# Editing a nanobody against a cupin barrel protein

The target is a Cupin 2 conserved barrel domain-containing protein, possibly a single domain of it, and the binder is a nanobody (VHH).

Target sequence: MTMISKDRDVAFHRKGWGYEKLMANSELYCGKLLVVETGLRCSIHFHKLKDETFYIQDGCIIMRVWEDDSHGWPTGPMVFLEEFPNIEHGSEFLMEKGDRLVIPPNTPHQFIGVDAQSTIIEISTQHFEDDSYRIQKGD

Starting design: QVQLVESGGGLVRTGGSLRLSCAASGSKYKLFQFKWYRQAPGLQREWIATIYIGGITDYASSVEGRFTGSRENEETVYLYLNNLEPEDTAVYYCEVQESGTNPRYWGQGTQVTVSS

This is the structural model for those sequences.
Amino acid sequence: MTMISKDRDVAFHRKGWGYEKLMANSELYCGKLLVVETGLRCSIHFHKLKDETFYIQDGCIIMRVWEDDSHGWPTGPMVFLEEFPNIEHGSEFLMEKGDRLVIPPNTPHQFIGVDAQSTIIEISTQHFEDDSYRIQKGD
Amino acid sequence: QVQLVESGGGLVRTGGSLRLSCAASGSKYKLFQFKWYRQAPGLQREWIATIYIGGITDYASSVEGRFTGSRENEETVYLYLNNLEPEDTAVYYCEVQESGTNPRYWGQGTQVTVSS
């Protein structure tokens, strides 16, 4: 059944770095709106199933990505820095309005807000709550 | 073609402080980030700090709380070295990267020597 969903009915999650809205999550795809404040950052984390693309709708962010998985990624909901020996060897990308970056499964990543407020559209395969593996806590 | 010049190294006693600088010239693109590394004799080069566009910083755990990076403008960054110990003796190198995954450029290094 096709129905309009009002903004007040969209799942909203306050975060230490800003907030996210879950715009869509079906068996085929997921869409999130992420809003991040200056200098604040999400956790360093990865997904085993989700394949996602980050698109910068407004503002500017730094995206940190760790593509070398030869060292084995820790499992579990939270790890300490000493258990992630490659945290210092990530790649960093300045992403401005209109830029996009694909993050495949098993790819640790973190975004950091540069502008006063930056808006990111996350496009992905289906989101599962137990598919997020944190390596380092964010803000 | 980007050129980097590090400066500010020298001899200092334990507990002392120094300010290193890294000045870039000749860039045609935004200088996205500066990284500081150091290399002590016989050891591998060690990452110690990153200073991003916008002044956002990250530090290696070995120097966090003692070293402070700052970006004075698009082409110049500083690294403030405080509470120096003999183990901080090394050649300090600056690396800069232009935005858009352009080539990285390295400076020649500046020697820091910490005496007891």

All structures here are computational predictions, and all outcomes come from assessing their interfaces, with nothing measured. Residues are numbered sequentially along each chain, not by an antibody scheme.

The starting design sits across target strands and neighbouring loops. From CDR1, F32 rests against target I62, E92, F93 and L94, and K30 pairs with target E96. Target E92 takes a hydrogen bond from binder Q33 and a salt bridge from binder K35.

From CDR2, Y52 lies against target I62 and E92, I53 meets target L94, and I56 covers target I112 and V114. Binder D58 forms salt bridges with target R41 and R64, while framework W47 leans on target E88.

## Step 1: F32S

A quick look at F32S: it seems to hurt predicted binding badly. The phenyl ring spans a largely hydrophobic target patch around I62, F93 and L94, and with serine the binder cannot be placed reliably. A small polar side chain probably leaves too much of that patch uncovered. F32 stays.

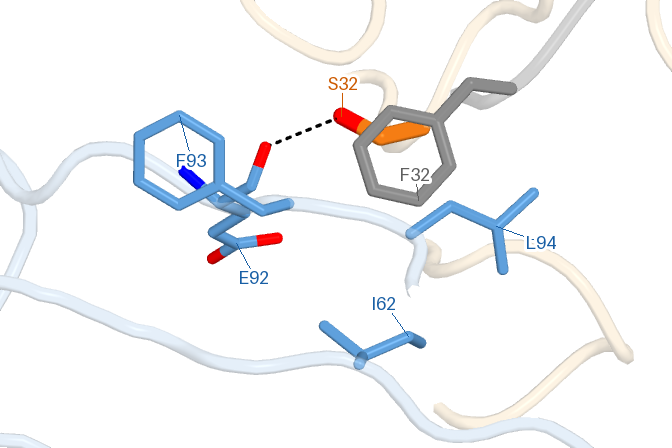
F32S beside target I62, E92, F93 and L94, with the old side chain gray, the new one orange and target residues blue. In every panel, a dashed line is a polar contact in that particular model; only those that persist from model to model count as bonds in the text.

## Step 2: Y52R

Checking Y52R: predicted affinity is up. Arginine keeps tyrosine's packing against target I62 and E92 and adds a salt bridge to E92, while binder Q33 and K35 lose their bonds to that glutamate. The new pairing apparently outweighs both those losses and the nearby positive charges of target R41 and R64. Y52R is carried forward.

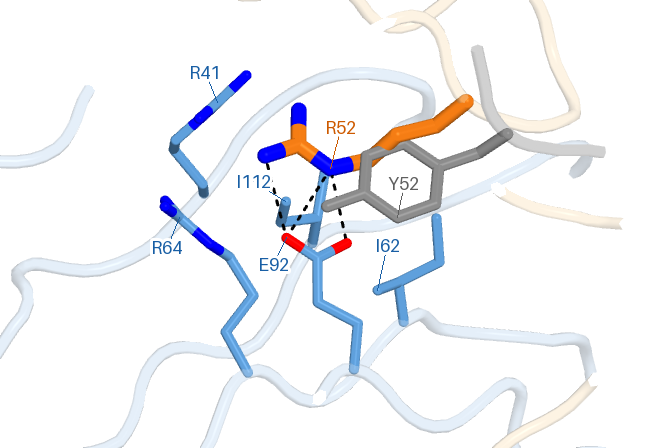
Y52R among target R41, I62, R64, E92 and I112.

## Step 3: R52K

The short version for R52K: much worse binding is expected. Where arginine lies against target I62 and pairs with E92, lysine yields no dependable binding arrangement. Positive charge alone seems insufficient, and arginine's longer reach and flat, hydrogen-bonding guanidinium group may matter. R52 stays.

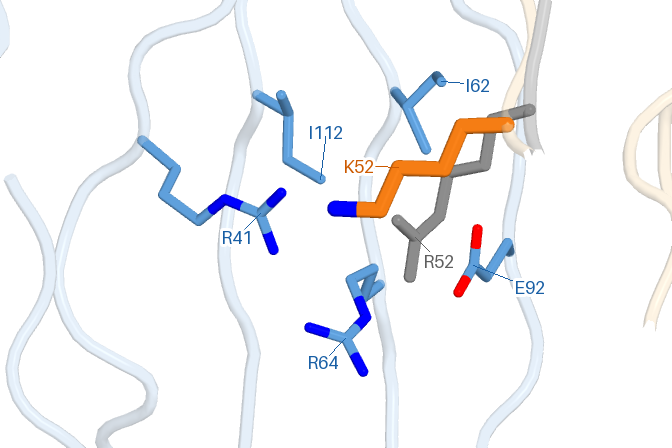
R52K laid onto the earlier design's pose, with target R41, I62, R64 and E92.

## Step 4: K30R/G54A/G55N

With K30R/G54A/G55N, the binder is predicted to outperform the best design so far. Binder K30 by now only grazes target L94, and R30 brushes both L94 and E96. Neither glycine has a stable target contact; A54 just reaches target V114, and N55 still has none. Binder I53 also gains packing against target V114.

Replacing glycines may steady CDR2, but no edit can be credited separately. All three are carried forward.

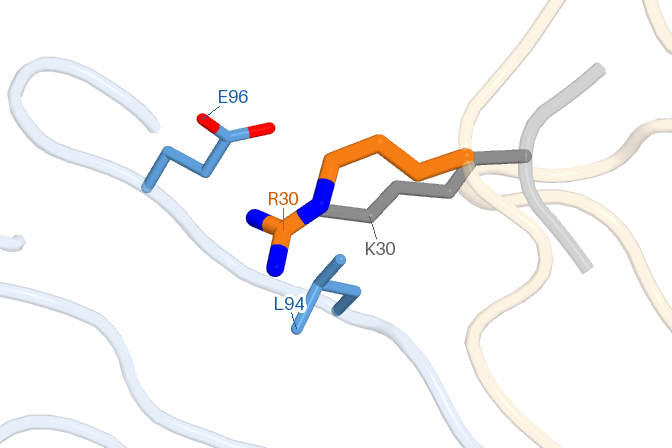
K30R near target L94 and E96.

## Step 5: K35R

The K35R variant is predicted to bind about as well as the best design so far. Lysine now only skims target E88, whereas arginine forms a salt bridge with target E92, and binder R30 settles against target L94. Since binder R52 already pairs with that glutamate, another positive partner may add little. The edit is not kept.

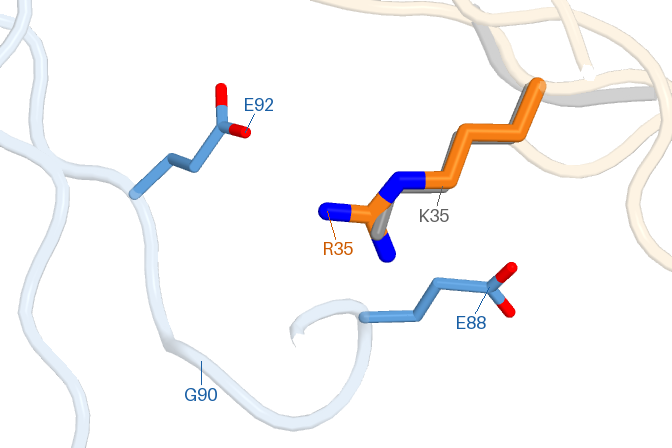
K35R with target E88, G90 and E92.

## Step 6: R52Y

A quick look at R52Y: it seems to hurt predicted binding. Tyrosine rests against target I62 and E92, and binder Q33 and K35 recover their bonds to E92. These apparently do not make up for arginine's salt bridge, in agreement with step 2. R52 stays.

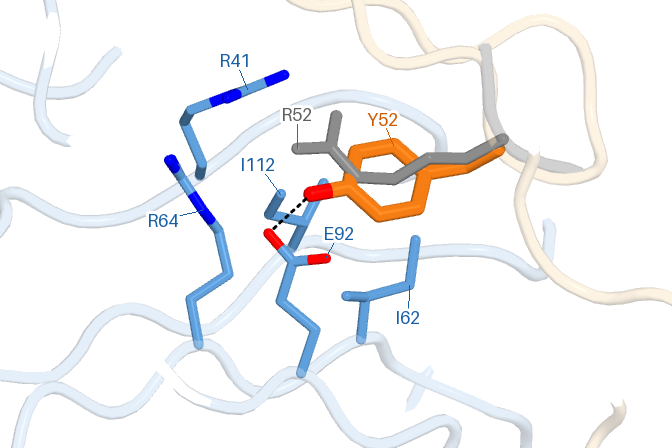
R52Y beside target R41, I62, R64 and E92.

## Step 7: F32L/R52M/S99Y

Checking F32L/R52M/S99Y: predicted affinity is sharply down. Beforehand, binder F32 meets target E92 and L94, R52 engages target I62 and E92, and S99 in CDR3 touches target L94. Afterwards, the model finds no trustworthy placement. The lost ring, the lost charge and the added bulk could each contribute, and none of the edits is kept.

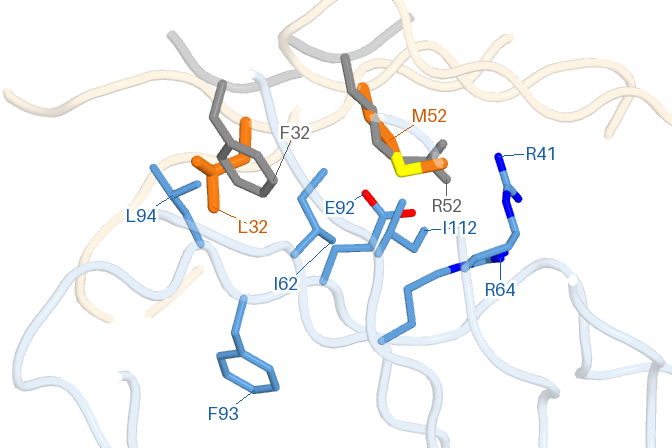
R52M and F32L with target I62, E92, F93, L94 and nearby residues.

## Step 8: R52L/S99G/T101I

The short version for R52L/S99G/T101I: far weaker binding is expected. L52 gives up arginine's contacts with target I62 and E92 and only grazes I112. In CDR3, G99 retains just a trace of serine's contact with target L94, and I101 loses threonine's packing against target F93.

The binder shifts, and its I53 leaves target L94. New bonds from binder R30 to target D115, and from binder Q33 and K35 to target E92, evidently fail to compensate. The effects of the three edits cannot be separated, and all are dropped.

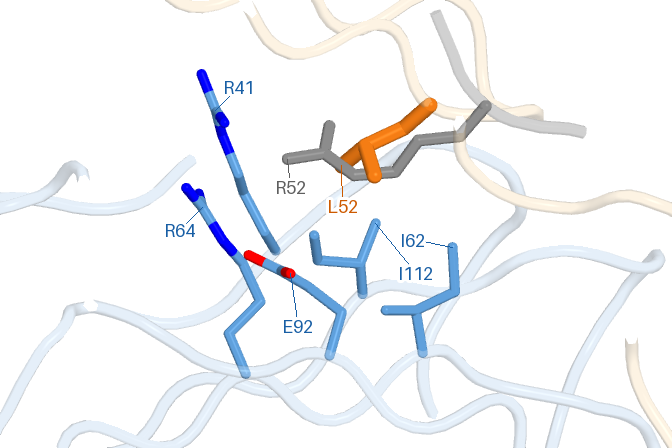
R52L among target I62, E92, I112 and nearby residues.

## Step 9: Q33L

With Q33L, the binder is predicted to improve on the best design so far. This CDR1 glutamine lies against target E92 but no longer hydrogen-bonds to it. Leucine keeps the packing, perhaps without the cost of burying an unpaired amide. Binder R30 also gains packing against target L94, and binder T57 gains a backbone hydrogen bond to target R41. Q33L is carried forward.

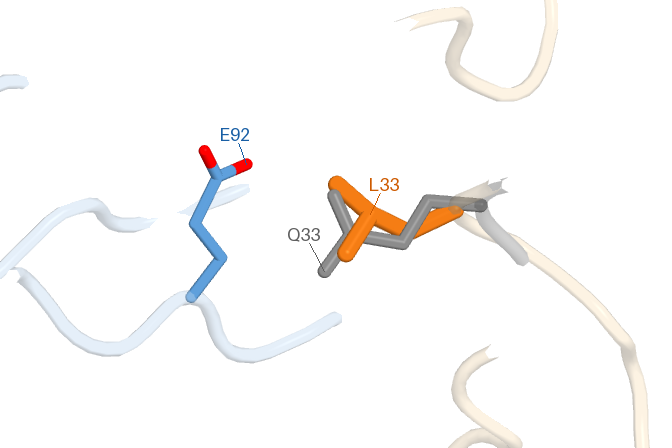
Q33L next to target E92.

## Step 10: R52Q

The R52Q variant is predicted to bind the target much more weakly. Glutamine still meets target I62 but cannot form arginine's salt bridge with E92. Binder K35 takes up that pairing, while the bond from binder T57 to target R41 disappears. Relief from the neighbouring positive charges seems worth less than what is lost. R52 stays.

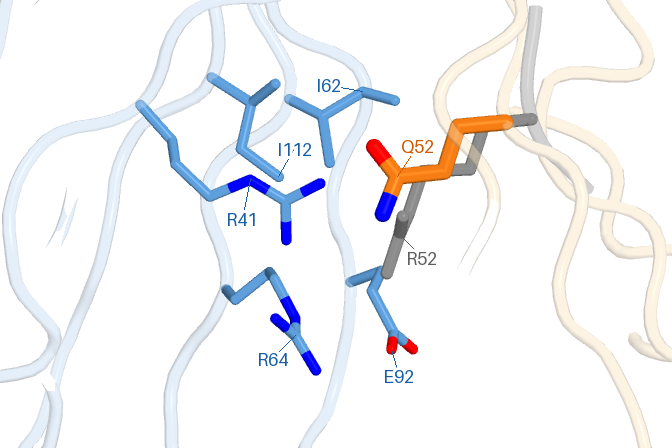
R52Q with target R41, I62, R64 and E92.

## Step 11: I53E

A quick look at I53E: it seems neutral for predicted binding. Isoleucine touches target L94 and V114, and glutamate keeps only V114. This CDR2 position may be exposed enough for a charge to remain in water, and other binder residues already cover target L94. The edit is not kept.

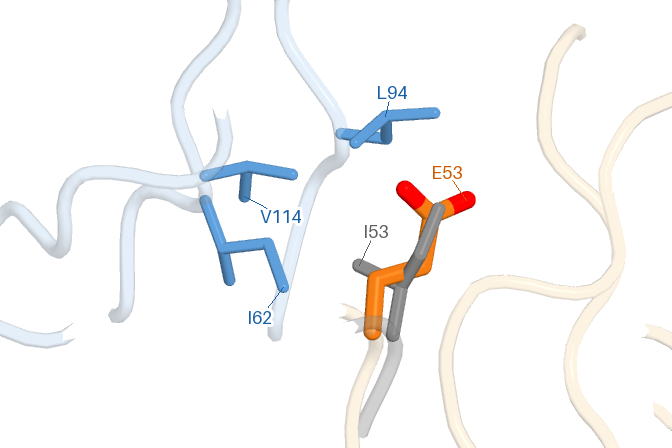
I53E near target I62, L94 and V114.

## Step 12: I56F

Checking I56F: predicted affinity falls steeply. Both side chains rest against target G39 and I112, so the local contacts do not explain the drop. Elsewhere, binder R30 loses its packing against target L94, and binder T57 its bond to target R41. The larger ring may disturb how the binder seats. I56 stays.

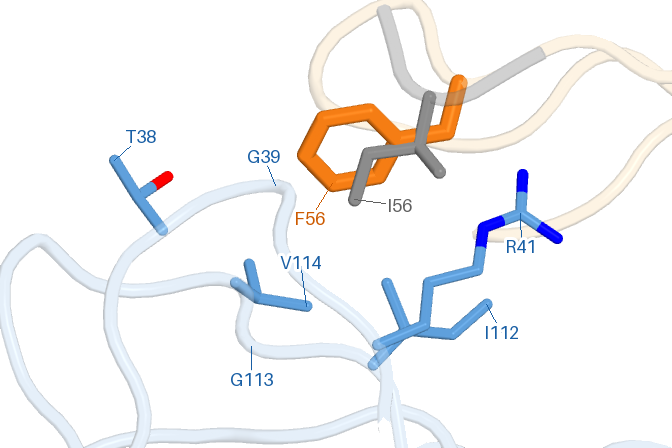
I56F beside target G39, R41, I112 and V114.

## Step 13: R52W

The short version for R52W: weaker binding is expected. Tryptophan spreads over target I62, R64, E92 and I112, but offers no charge. Binder K35 pairs with target E92 instead, and binder T57 loses its bond to target R41. As with tyrosine, aromatic packing may partly replace what arginine provides, which would explain a milder loss than with glutamine or lysine. R52 stays.

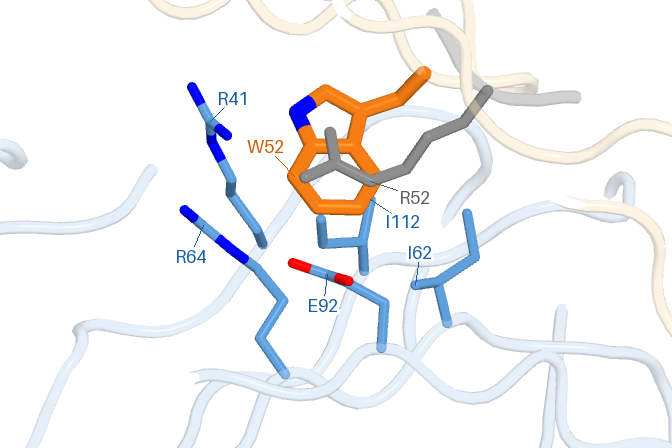
R52W among target R41, I62, R64, E92 and I112.

## Step 14: R52E/I53M/A54L

With R52E/I53M/A54L, the binder is predicted to fall far short of the best design so far. E52 puts a negative charge beside target E92, where there was a salt bridge. M53 keeps isoleucine's contacts with target L94 and V114, and L54 extends alanine's faint contacts with target T38 and V114 to G39 and G113.

The binder moves: its R30 trades target L94 for C60 and E96, and its I56 comes off target G39 and I112. Charge repulsion is a plausible cause, though this step does not isolate it. All three edits are dropped.

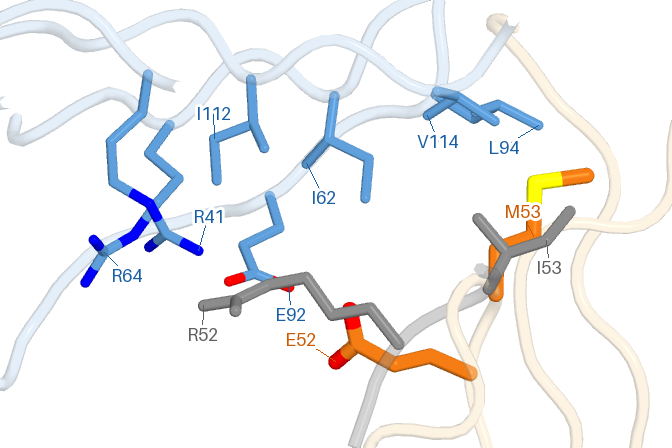
R52E and I53M with target I62, E92, L94, V114 and nearby residues.

## Step 15: R104H

The R104H variant is predicted to bind the target about equally well. This CDR3 arginine only brushes target G90, and histidine makes no lasting contact, so there is probably little to lose or gain. The edit is not kept.

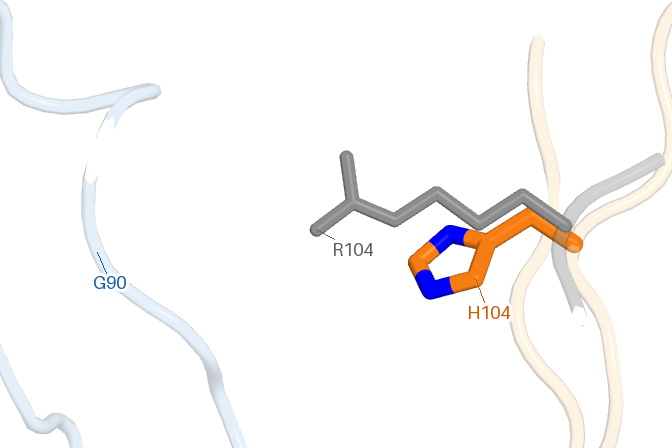
R104H and target G90.

## Step 16: D58K

A quick look at D58K: it seems to hurt predicted binding severely. Aspartate forms a salt bridge with target R41, and with lysine no reliable complex emerges. Reversing the charge removes that pairing and probably adds repulsion where target R41 and R64 already lie close to binder R52. D58 stays.

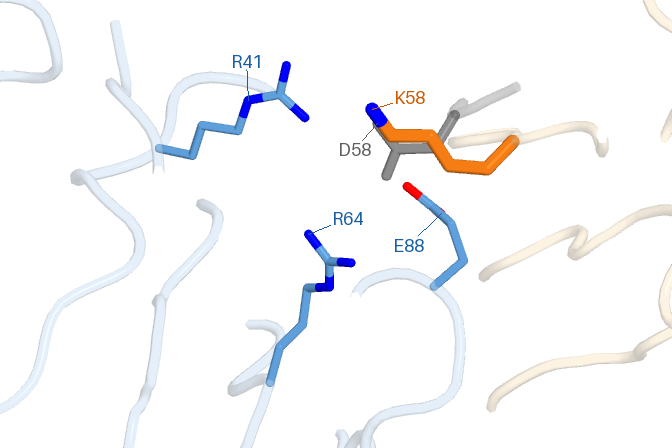
D58K with target R41, R64 and E88.

## The final design

The best design overall comes from step 9 and carries K30R/Q33L/Y52R/G54A/G55N. It is predicted to bind far better than the start, and its interface is modelled with confidence.

Final sequence: QVQLVESGGGLVRTGGSLRLSCAASGSKYRLFLFKWYRQAPGLQREWIATIRIANITDYASSVEGRFTGSRENEETVYLYLNNLEPEDTAVYYCEVQESGTNPRYWGQGTQVTVSS

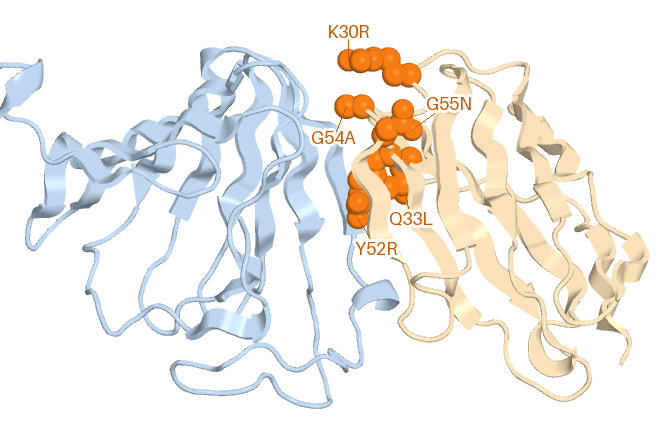
The whole final complex, with the target pale blue, the binder pale orange and the side chains that differ from the start as orange spheres.

## What this target wants from a binder

The predictions favor hydrophobic cover for target I62, F93 and L94, with well-placed charges alongside. Phenylalanine at binder position 32 supplies that cover. At 52, arginine does best of the residues tried, lying against target I62 while pairing with E92. Aspartate at 58 complements target R41, isoleucine at 56 fits against target G39 and I112, and leucine is preferred to glutamine at 33 when R52 is present.

Around this core, binder R30, I53 and S99 meet target L94, and binder W47 meets target E88. Binder T57 and Q97 add backbone-mediated hydrogen bonds to target R41 and E92, respectively. Binder positions 35, 53 and 104 each tolerate the lone substitution tried there, without benefit.

The predictions argue against a small polar residue at 32, a bulky ring at 56, a positive charge at 58, and replacing arginine at 52, even with lysine.